# A minibinder against a DUF982 protein, edit by edit

## The starting interface

We began with an 82-residue minibinder that laid its second and third helices against the target, a DUF982 domain-containing protein from Ensifer. Every structure and every verdict on binding here came from computation, not experiment.

The target sequence, possibly one domain of the protein: MIYTELIWSTPLHINLPNGKEHTVSSVNEAFALVQDGWPRIDGEQYRQCCLTCRAALNGRAPAAVAREHFIAACLEAGAKLSALSPVPPRVTDGTAFSSQHK

The starting binder: MDLKKLSKKELRKLAKKQERESRKKLKKMLKNPKGNGKKAMKLKVKNIKIFAYILSQGIPEAEKRFEGLLVIFIEIMNKIDA

Structure prediction before any mutation:
């Protein structure tokens, strides 16, 4: 749980009421969105999302729980959602640095 | 129900039961999505509380059960929003 990414297996595409679109695939990305310019900061699901994302980043909650709270916060804020296809397991070992696998 | 009174073994059983019951309710809502948005959101919030506790007790297998409900829930909410 020290990993900064906390990547979700099912990425989310969201369309915020302010017209911005995001593809969110990790707790870090979700937390950044709710911490800066979130459309509705007085909601209960917003509060739970902030708490749960922080807990997940500190290794105290699963990334999947943070995702579910983020989904609820999105719906509370009036965002549109779709779930993208799950990212398959890394069979090609797609490590982005030092690895020569693709 | 007080989740703190349940053993780890009982929490594993609860995760399985809650997933199965929630899937049945969501499939019903999907057949008749109009008017079920509040029910689906209430069920999601309830499940978040239950599964967050179960996962906090070191039962990682429950994560896949919780995740498996996501697709049906989003499908319901998209049909209501249309």
């Amino acid at each position: 749980m020290i990993y900064t990414e906390l990547i979700w297996s099912t990425p989310l595409h969201i369309n915020l009421p302010n017209g911005k679109e995001h593809t969110v695939s990790s707790v870090n990305e979700a937390f950044a969105l709710v911490q800066d310019g979130w459309p509705r900061i007085d909601g209960e699901q917003y509060r739970q999302c902030c708490l749960t994302c922080r807990a997940a980043l500190n290794g105290r909650a699963p990334a999947a729980v943070a995702r579910e709270h983020f989904i609820a916060a999105c719906l509370e804020a009036g965002a549109k959602l779709s779930a993208l296809s799950p990212v398959p397991p890394r069979v090609t070992d797609g490590t982005a640095f030092s690895s020569q696998h693709k | 129900m007080d989740l703190k009174k349940l053993s780890k073994k009982e929490l594993r059983k609860l995760a399985k039961k809650q997933e199965r019951e929630s899937r049945k309710k969501l499939k019903k809502m999907l057949k008749n999505p109009k008017g079920n948005g509040k029910k689906a959101m209430k069920l999601k919030v309830k499940n978040i509380k239950i599964f967050a506790y179960i996962l906090s007790q070191g039962i990682p297998e429950a994560e896949k059960r919780f995740e498996g409900l996501l697709v049906i829930f989003i499908e319901i909410m998209n049909k209501i929003d249309a």

Along binder helix 2, M41 rested on target A72 and L75, while K44 touched target I71 and formed a salt bridge with target E68. Further on, I48 met target E68 and H69, A52 met target V65, and L55 reached target P62.

On binder helix 3, E63 lay against target A64 and F66 against target E68, and E67 made polar contacts with target S9, T10 and R67. Beyond them, L70, F73, I74 and M77 formed a hydrophobic strip across target T10, I71, L75 and A83.

A script chose the edits, always to the binder, and each round was built on the running best and compared with it.

## Around target R67 and E68

Round 1 combined L55N+F66Y and was expected to reduce affinity sharply. L55 had rested on target P62 and F66 on target E68, but the variant could not be placed reliably. Both edits added polarity, and their effects could not be separated.

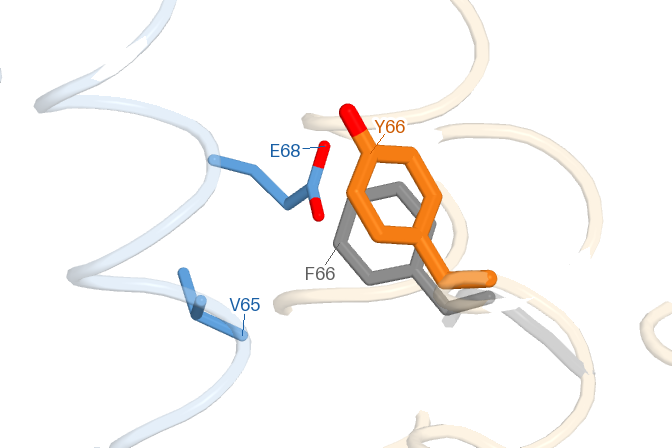
F66Y is overlaid on the earlier pose near target V65 and E68, with the old side chain gray, the new one orange and target residues blue. Dashes in these pictures mark polar contacts in a single prediction; the discussion ignores those that don't recur across predictions.

In round 2, E67M on helix 3 lowered the expected affinity. Glutamate had hydrogen-bonded to target S9 and T10 and formed a salt bridge with target R67. The new pose was uncertain, though uncharged methionine would presumably have given up that network.

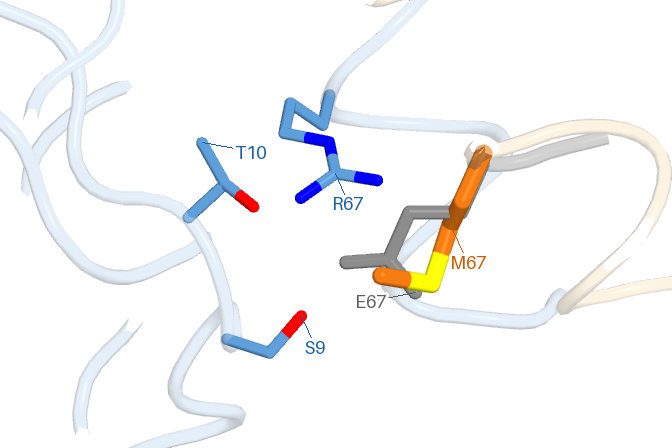
E67M is superimposed on the earlier pose beside target S9, T10 and R67.

Round 3 tried E67P, and predicted affinity fell steeply. Again no dependable pose emerged. Proline lacks both the carboxylate and a backbone amide hydrogen, so it may have disturbed helix 3 besides removing the polar contacts.

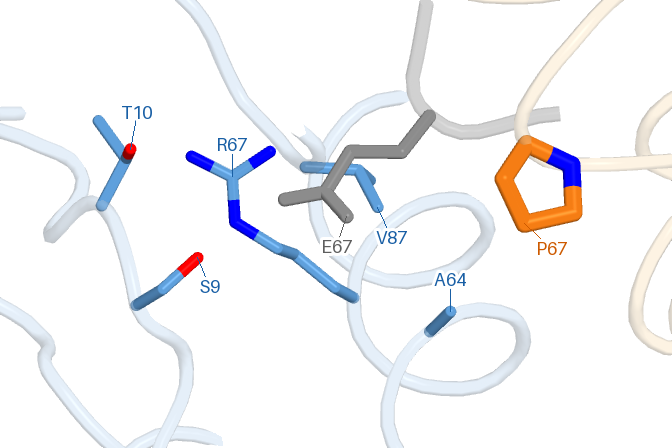
E67P is shown with target S9, T10, A64, R67 and V87.

K44H+E67K, in round 4, was expected to reduce affinity greatly. It replaced the salt-bridge partners of target E68 and R67. Lysine near that arginine could have been repelled, but without a trustworthy pose or separate tests, neither edit could take the blame.

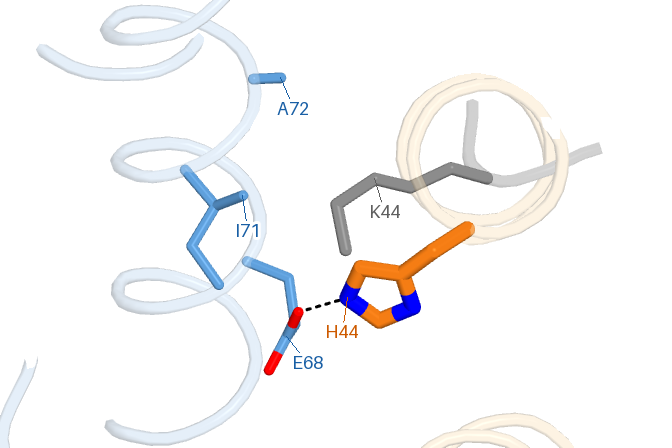
K44H appears beside target E68, I71 and A72.

Round 5 made I48L on helix 2, with weaker binding predicted. Isoleucine had lain against target E68 and H69. Leucine's placement was unresolved, so the contacts did not explain the cost of this conservative edit.

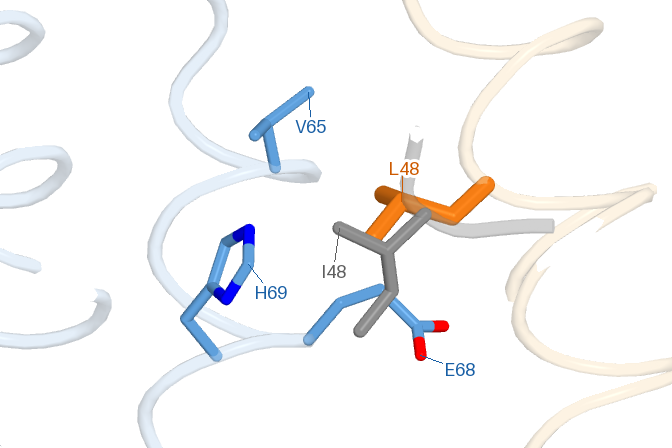
I48L is drawn with target V65, E68 and H69.

## Helix 3 and the target's loop and strand

Round 6 brought D81N, near the binder's C-terminus, and was expected to enhance affinity greatly. Aspartate had only grazed target K80, whereas asparagine settled against target G78 and hydrogen-bonded to the backbone of target A79. An amide can donate a hydrogen bond where a carboxylate cannot, which probably suited this loop.

Elsewhere, binder M41, F66 and N78 gained contact with target E76, A64 and K80, respectively, while E67 lost its bond to target S9 and L70 left target I71. The D81N variant became the running best.

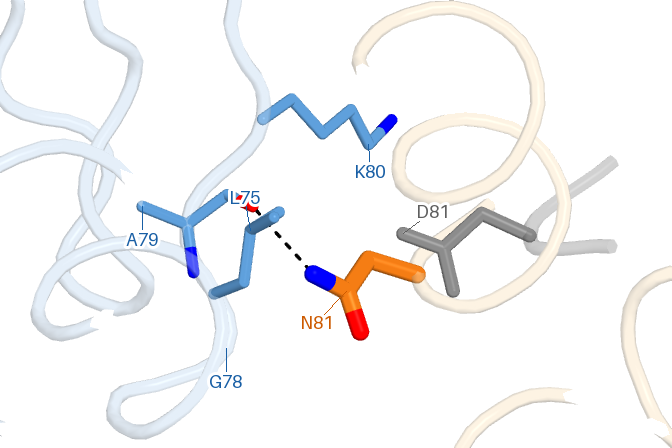
D81N is shown among target L75, G78, A79 and K80.

For K64F+E67D in round 7, a large loss of affinity was predicted. Binder position 64 made no lasting target contact before or after. D67 kept the salt bridge to target R67 but lacked the hydrogen bond to target T10, perhaps through its shorter reach. Binder M41, N78 and N81 also lost contacts, and neither edit was tested alone.

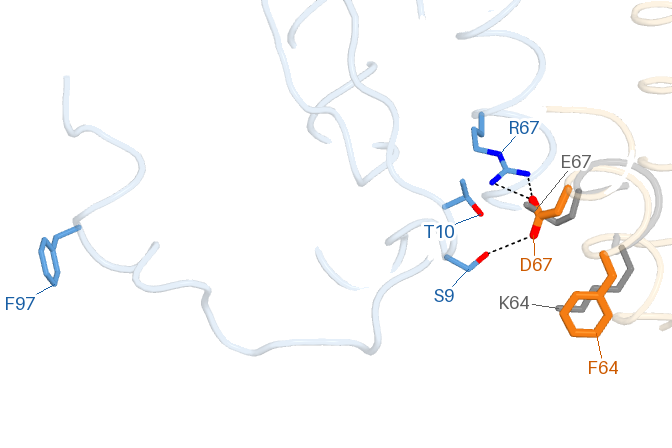
K64F+E67D is pictured with target S9, T10, R67 and F97.

Round 8, N78L, was expected to weaken binding severely. Asparagine had leaned on target K80 and hydrogen-bonded to the backbone of target L81, both in a strand. The variant had no reliable pose, but leucine's inability to make that side-chain bond was a plausible cause.

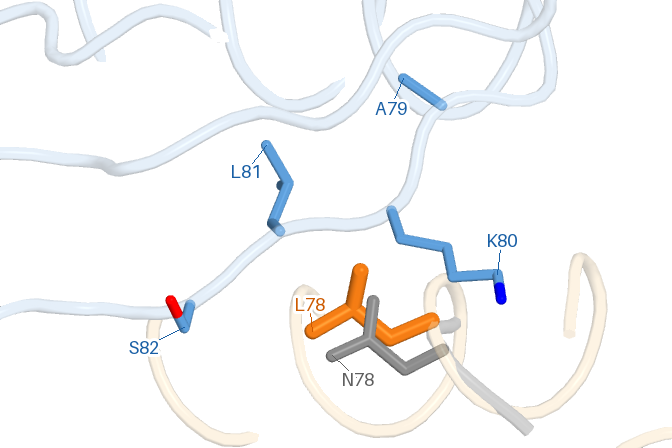
N78L is laid onto the earlier pose alongside target A79, K80, L81 and S82.

With L70T in round 9, expected affinity rose. Leucine had by then been resting on target A83. Threonine instead touched target E68 and I71 and hydrogen-bonded to the glutamate, suggesting that a small hydroxyl-bearing side chain suited this partly polar spot.

Binder I74 also gained target I71, and N81 bonded to the backbone of target L75, although K44 and F66 gave up some packing. L70T joined D81N in the running best.

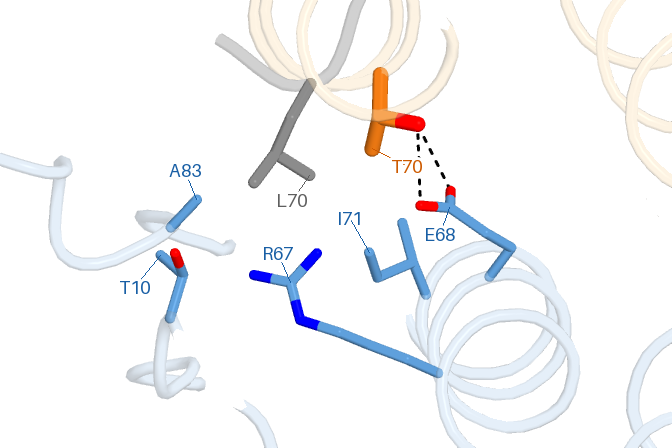
L70T appears with target T10, R67, E68, I71 and A83.

Round 10 tested N78E, which was expected to reduce affinity substantially. Glutamate only brushed target L81, S82 and L84, without asparagine's backbone bond. Binder N81 also lost its hold on target L75 and G78, and F73 left target I71. A longer, charged side chain seemed a poor match for the strand.

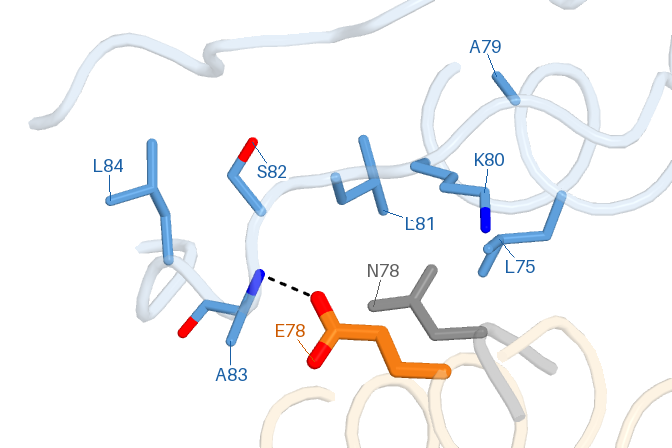
N78E is shown near target L75 and the stretch from A79 to L84.

In round 11, I74K brought a steep drop in predicted affinity. Lysine touched target I71 and L81 just as isoleucine had, and binder N78 even gained packing against target L81. The contacts alone did not explain the drop, though placing a charge between hydrophobic residues was probably costly.

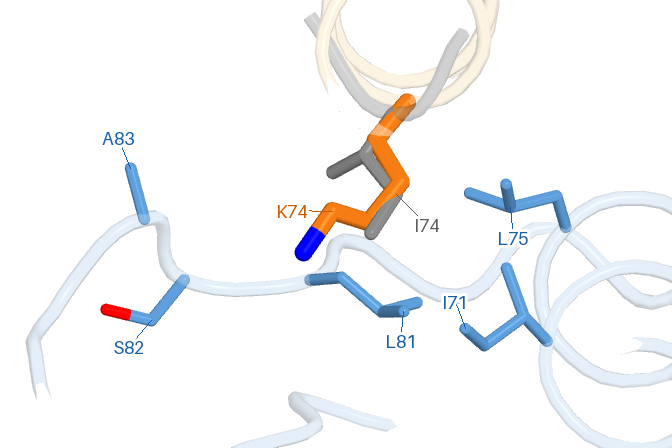
I74K is drawn among target I71, L75, L81, S82 and A83.

Round 12 paired E63N+N78S, and much weaker binding was expected. N63 scarcely reached target A64, where glutamate had rested, and S78 only skimmed target L81 and S82, without the backbone bond. The pose shifted, bringing binder I74 onto target L84 and costing M41, T70 and N81 contacts. This fitted the other losses at binder position 78, though E63N may have contributed.

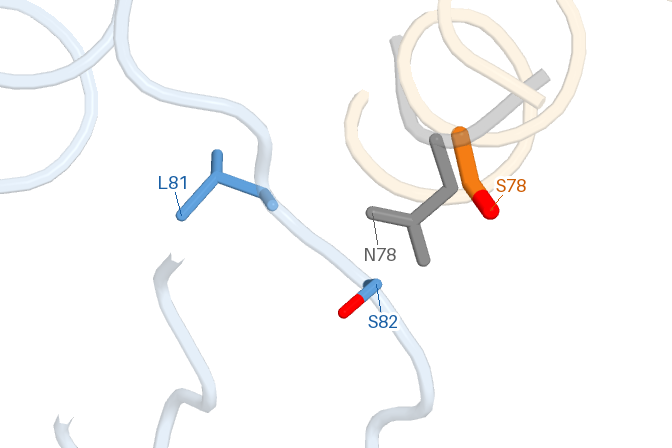
N78S is shown by target L81 and S82, with the old binder laid onto the new pose.

N81W, in round 13, was expected to cut affinity sharply. Tryptophan lay against target G78 and K80 but made neither of asparagine's bonds to the backbone of target L75 and A79. Binder N78 also lost target K80. Bulk apparently could not substitute for a well-placed amide.

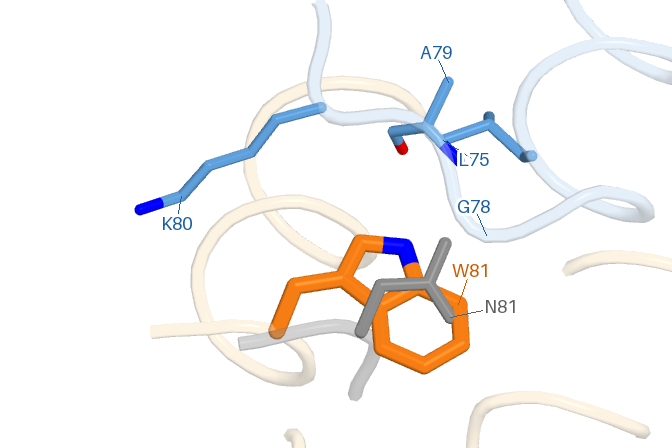
N81W appears beside target L75, G78, A79 and K80.

## Both helices along the target's helical face

Round 14 combined I48H+F73L, for a large predicted reduction in affinity. H48 kept isoleucine's packing and added hydrogen bonds to target H69 and the backbone of target E68. L73 held target L75 but lost target I71, and binder M41 left target E76. New hydrogen bonds thus did not guarantee a better prediction, although either edit could have caused the loss.

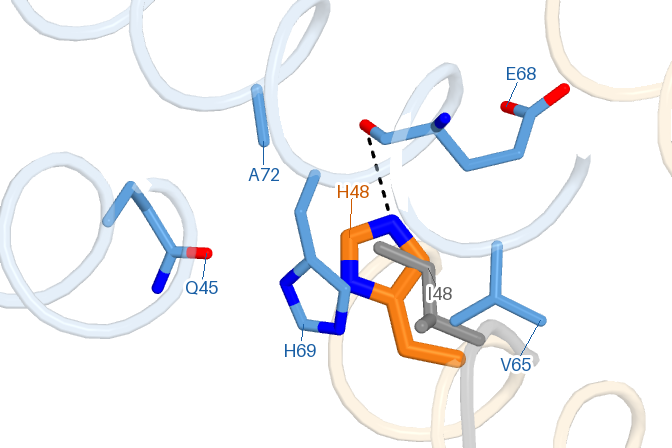
I48H is pictured with target Q45, V65, E68, H69 and A72.

In round 15, K44Y+N81Q was expected to reduce affinity greatly. Tyrosine traded the salt bridge with target E68 for a hydrogen bond and touched target A72. Glutamine kept target G78 and the bond to target A79, but lost the bond to target L75. Binder T70, F73 and N78 shed contacts too, so the pair may have unsettled helix 3.

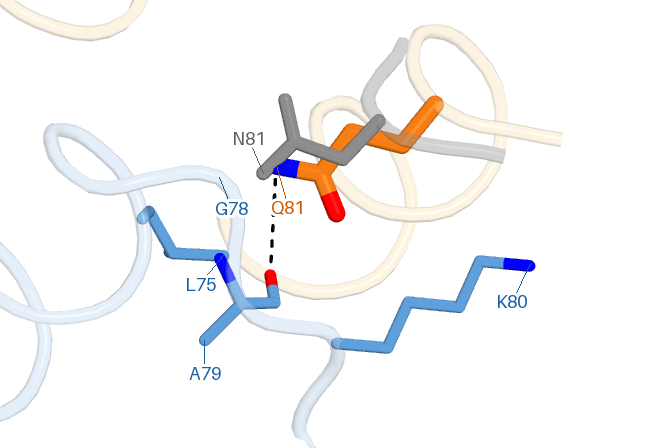
N81Q is shown with target L75, G78, A79 and K80.

Round 16 paired K44H+E63W and was expected to enhance affinity. Histidine replaced the salt bridge to target E68 with a hydrogen bond. Tryptophan spread across target A64, V65 and E68, where glutamate had met only the alanine. Binder L55 regained target P62, while F73 lost target I71.

Covering more of the helix and removing a negative charge near target E68 may both have helped, but neither edit was isolated. Both entered the running best, alongside L70T and D81N.

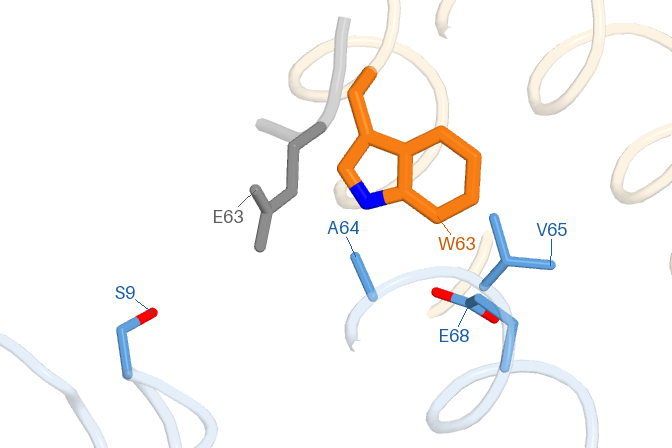
E63W is drawn beside target S9, A64, V65 and E68.

Round 17 revisited I48L, which left expected affinity essentially unchanged. Leucine met target E68 and H69 as isoleucine had, and the running best kept I48. Since the same edit had been unfavorable in round 5, its effect seemed to depend on the surrounding design.

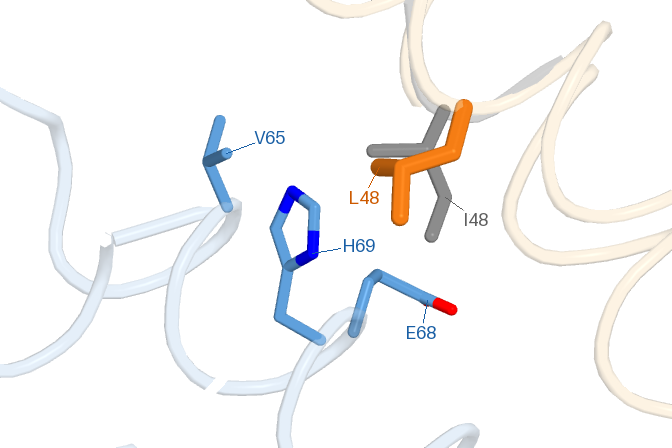
I48L appears next to target V65, E68 and H69.

## Around target I71, L75 and L81

With I74F in round 18, predicted affinity fell a long way. Phenylalanine kept target I71 and L81 and also reached target L12 and A83, so lost contacts were no explanation. Perhaps the ring fitted poorly in a space that suited isoleucine.

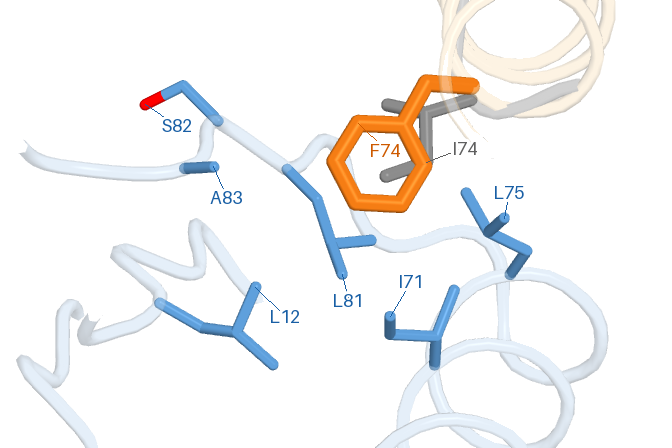
I74F is shown among target L12, I71, L75, L81, S82 and A83.

Round 19 joined F73L+N81W and was expected to reduce affinity sharply. Leucine preserved the contact with target L75. Tryptophan kept target G78 and the backbone bond to target L75 but lost the one to target A79, while binder M41 left target Q45 and E76. The result echoed N81W alone, leaving the share of F73L unknown.

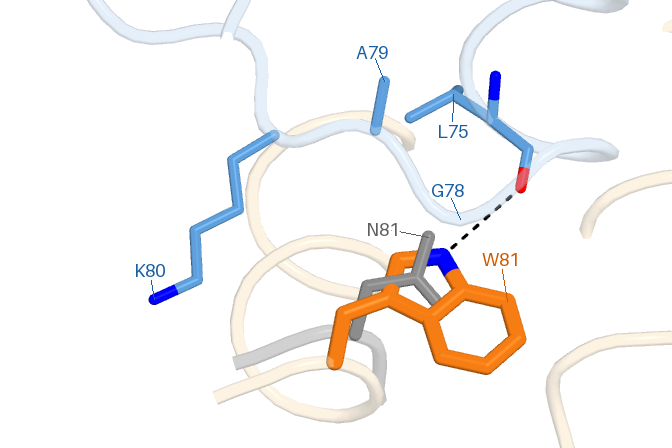
N81W is pictured near target L75, G78, A79 and K80.

## The whole interface

The overall best came from round 16 and carried K44H+E63W+L70T+D81N. Its interface was modelled with confidence, and its expected affinity was far above that of the start.

Its sequence: MDLKKLSKKELRKLAKKQERESRKKLKKMLKNPKGNGKKAMKLHVKNIKIFAYILSQGIPEAWKRFEGLTVIFIEIMNKINA

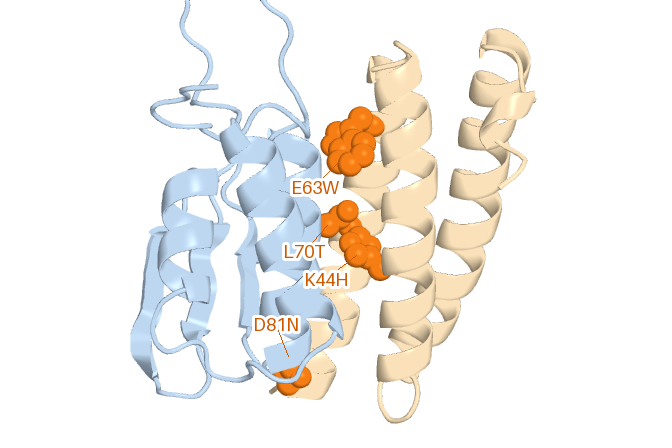
The final complex shows the target in pale blue and the binder in pale orange, with the side chains of K44H+E63W+L70T+D81N as orange spheres.

So what did this target want from a binder? At its loop and strand, the predictions favored short amides that could bond to backbone: binder N78 for target L81, and binder N81 for target L75 and A79. Around target E68, they favored a small hydrogen-bonding side chain at binder position 70, as in T70, and the pairing of H44 with a broad aromatic W63.

The favored design also kept a hydrophobic middle, with binder I74 between target I71 and L81, and binder M41, F73 and M77 around target L75. Binder I48, A52, L55 and F66 extended the packing, although A52, like M41 and M77, was never varied. Binder E67 was best left as glutamate: every variant replacing it fared worse, even though it was not among the final model's main contacts.

The predictions argued against leucine or glutamate at binder position 78, aspartate or tryptophan at 81, and lysine or phenylalanine at 74. Across these sites, they favored side chains of the fitting size and polarity over those that simply touched more of the target.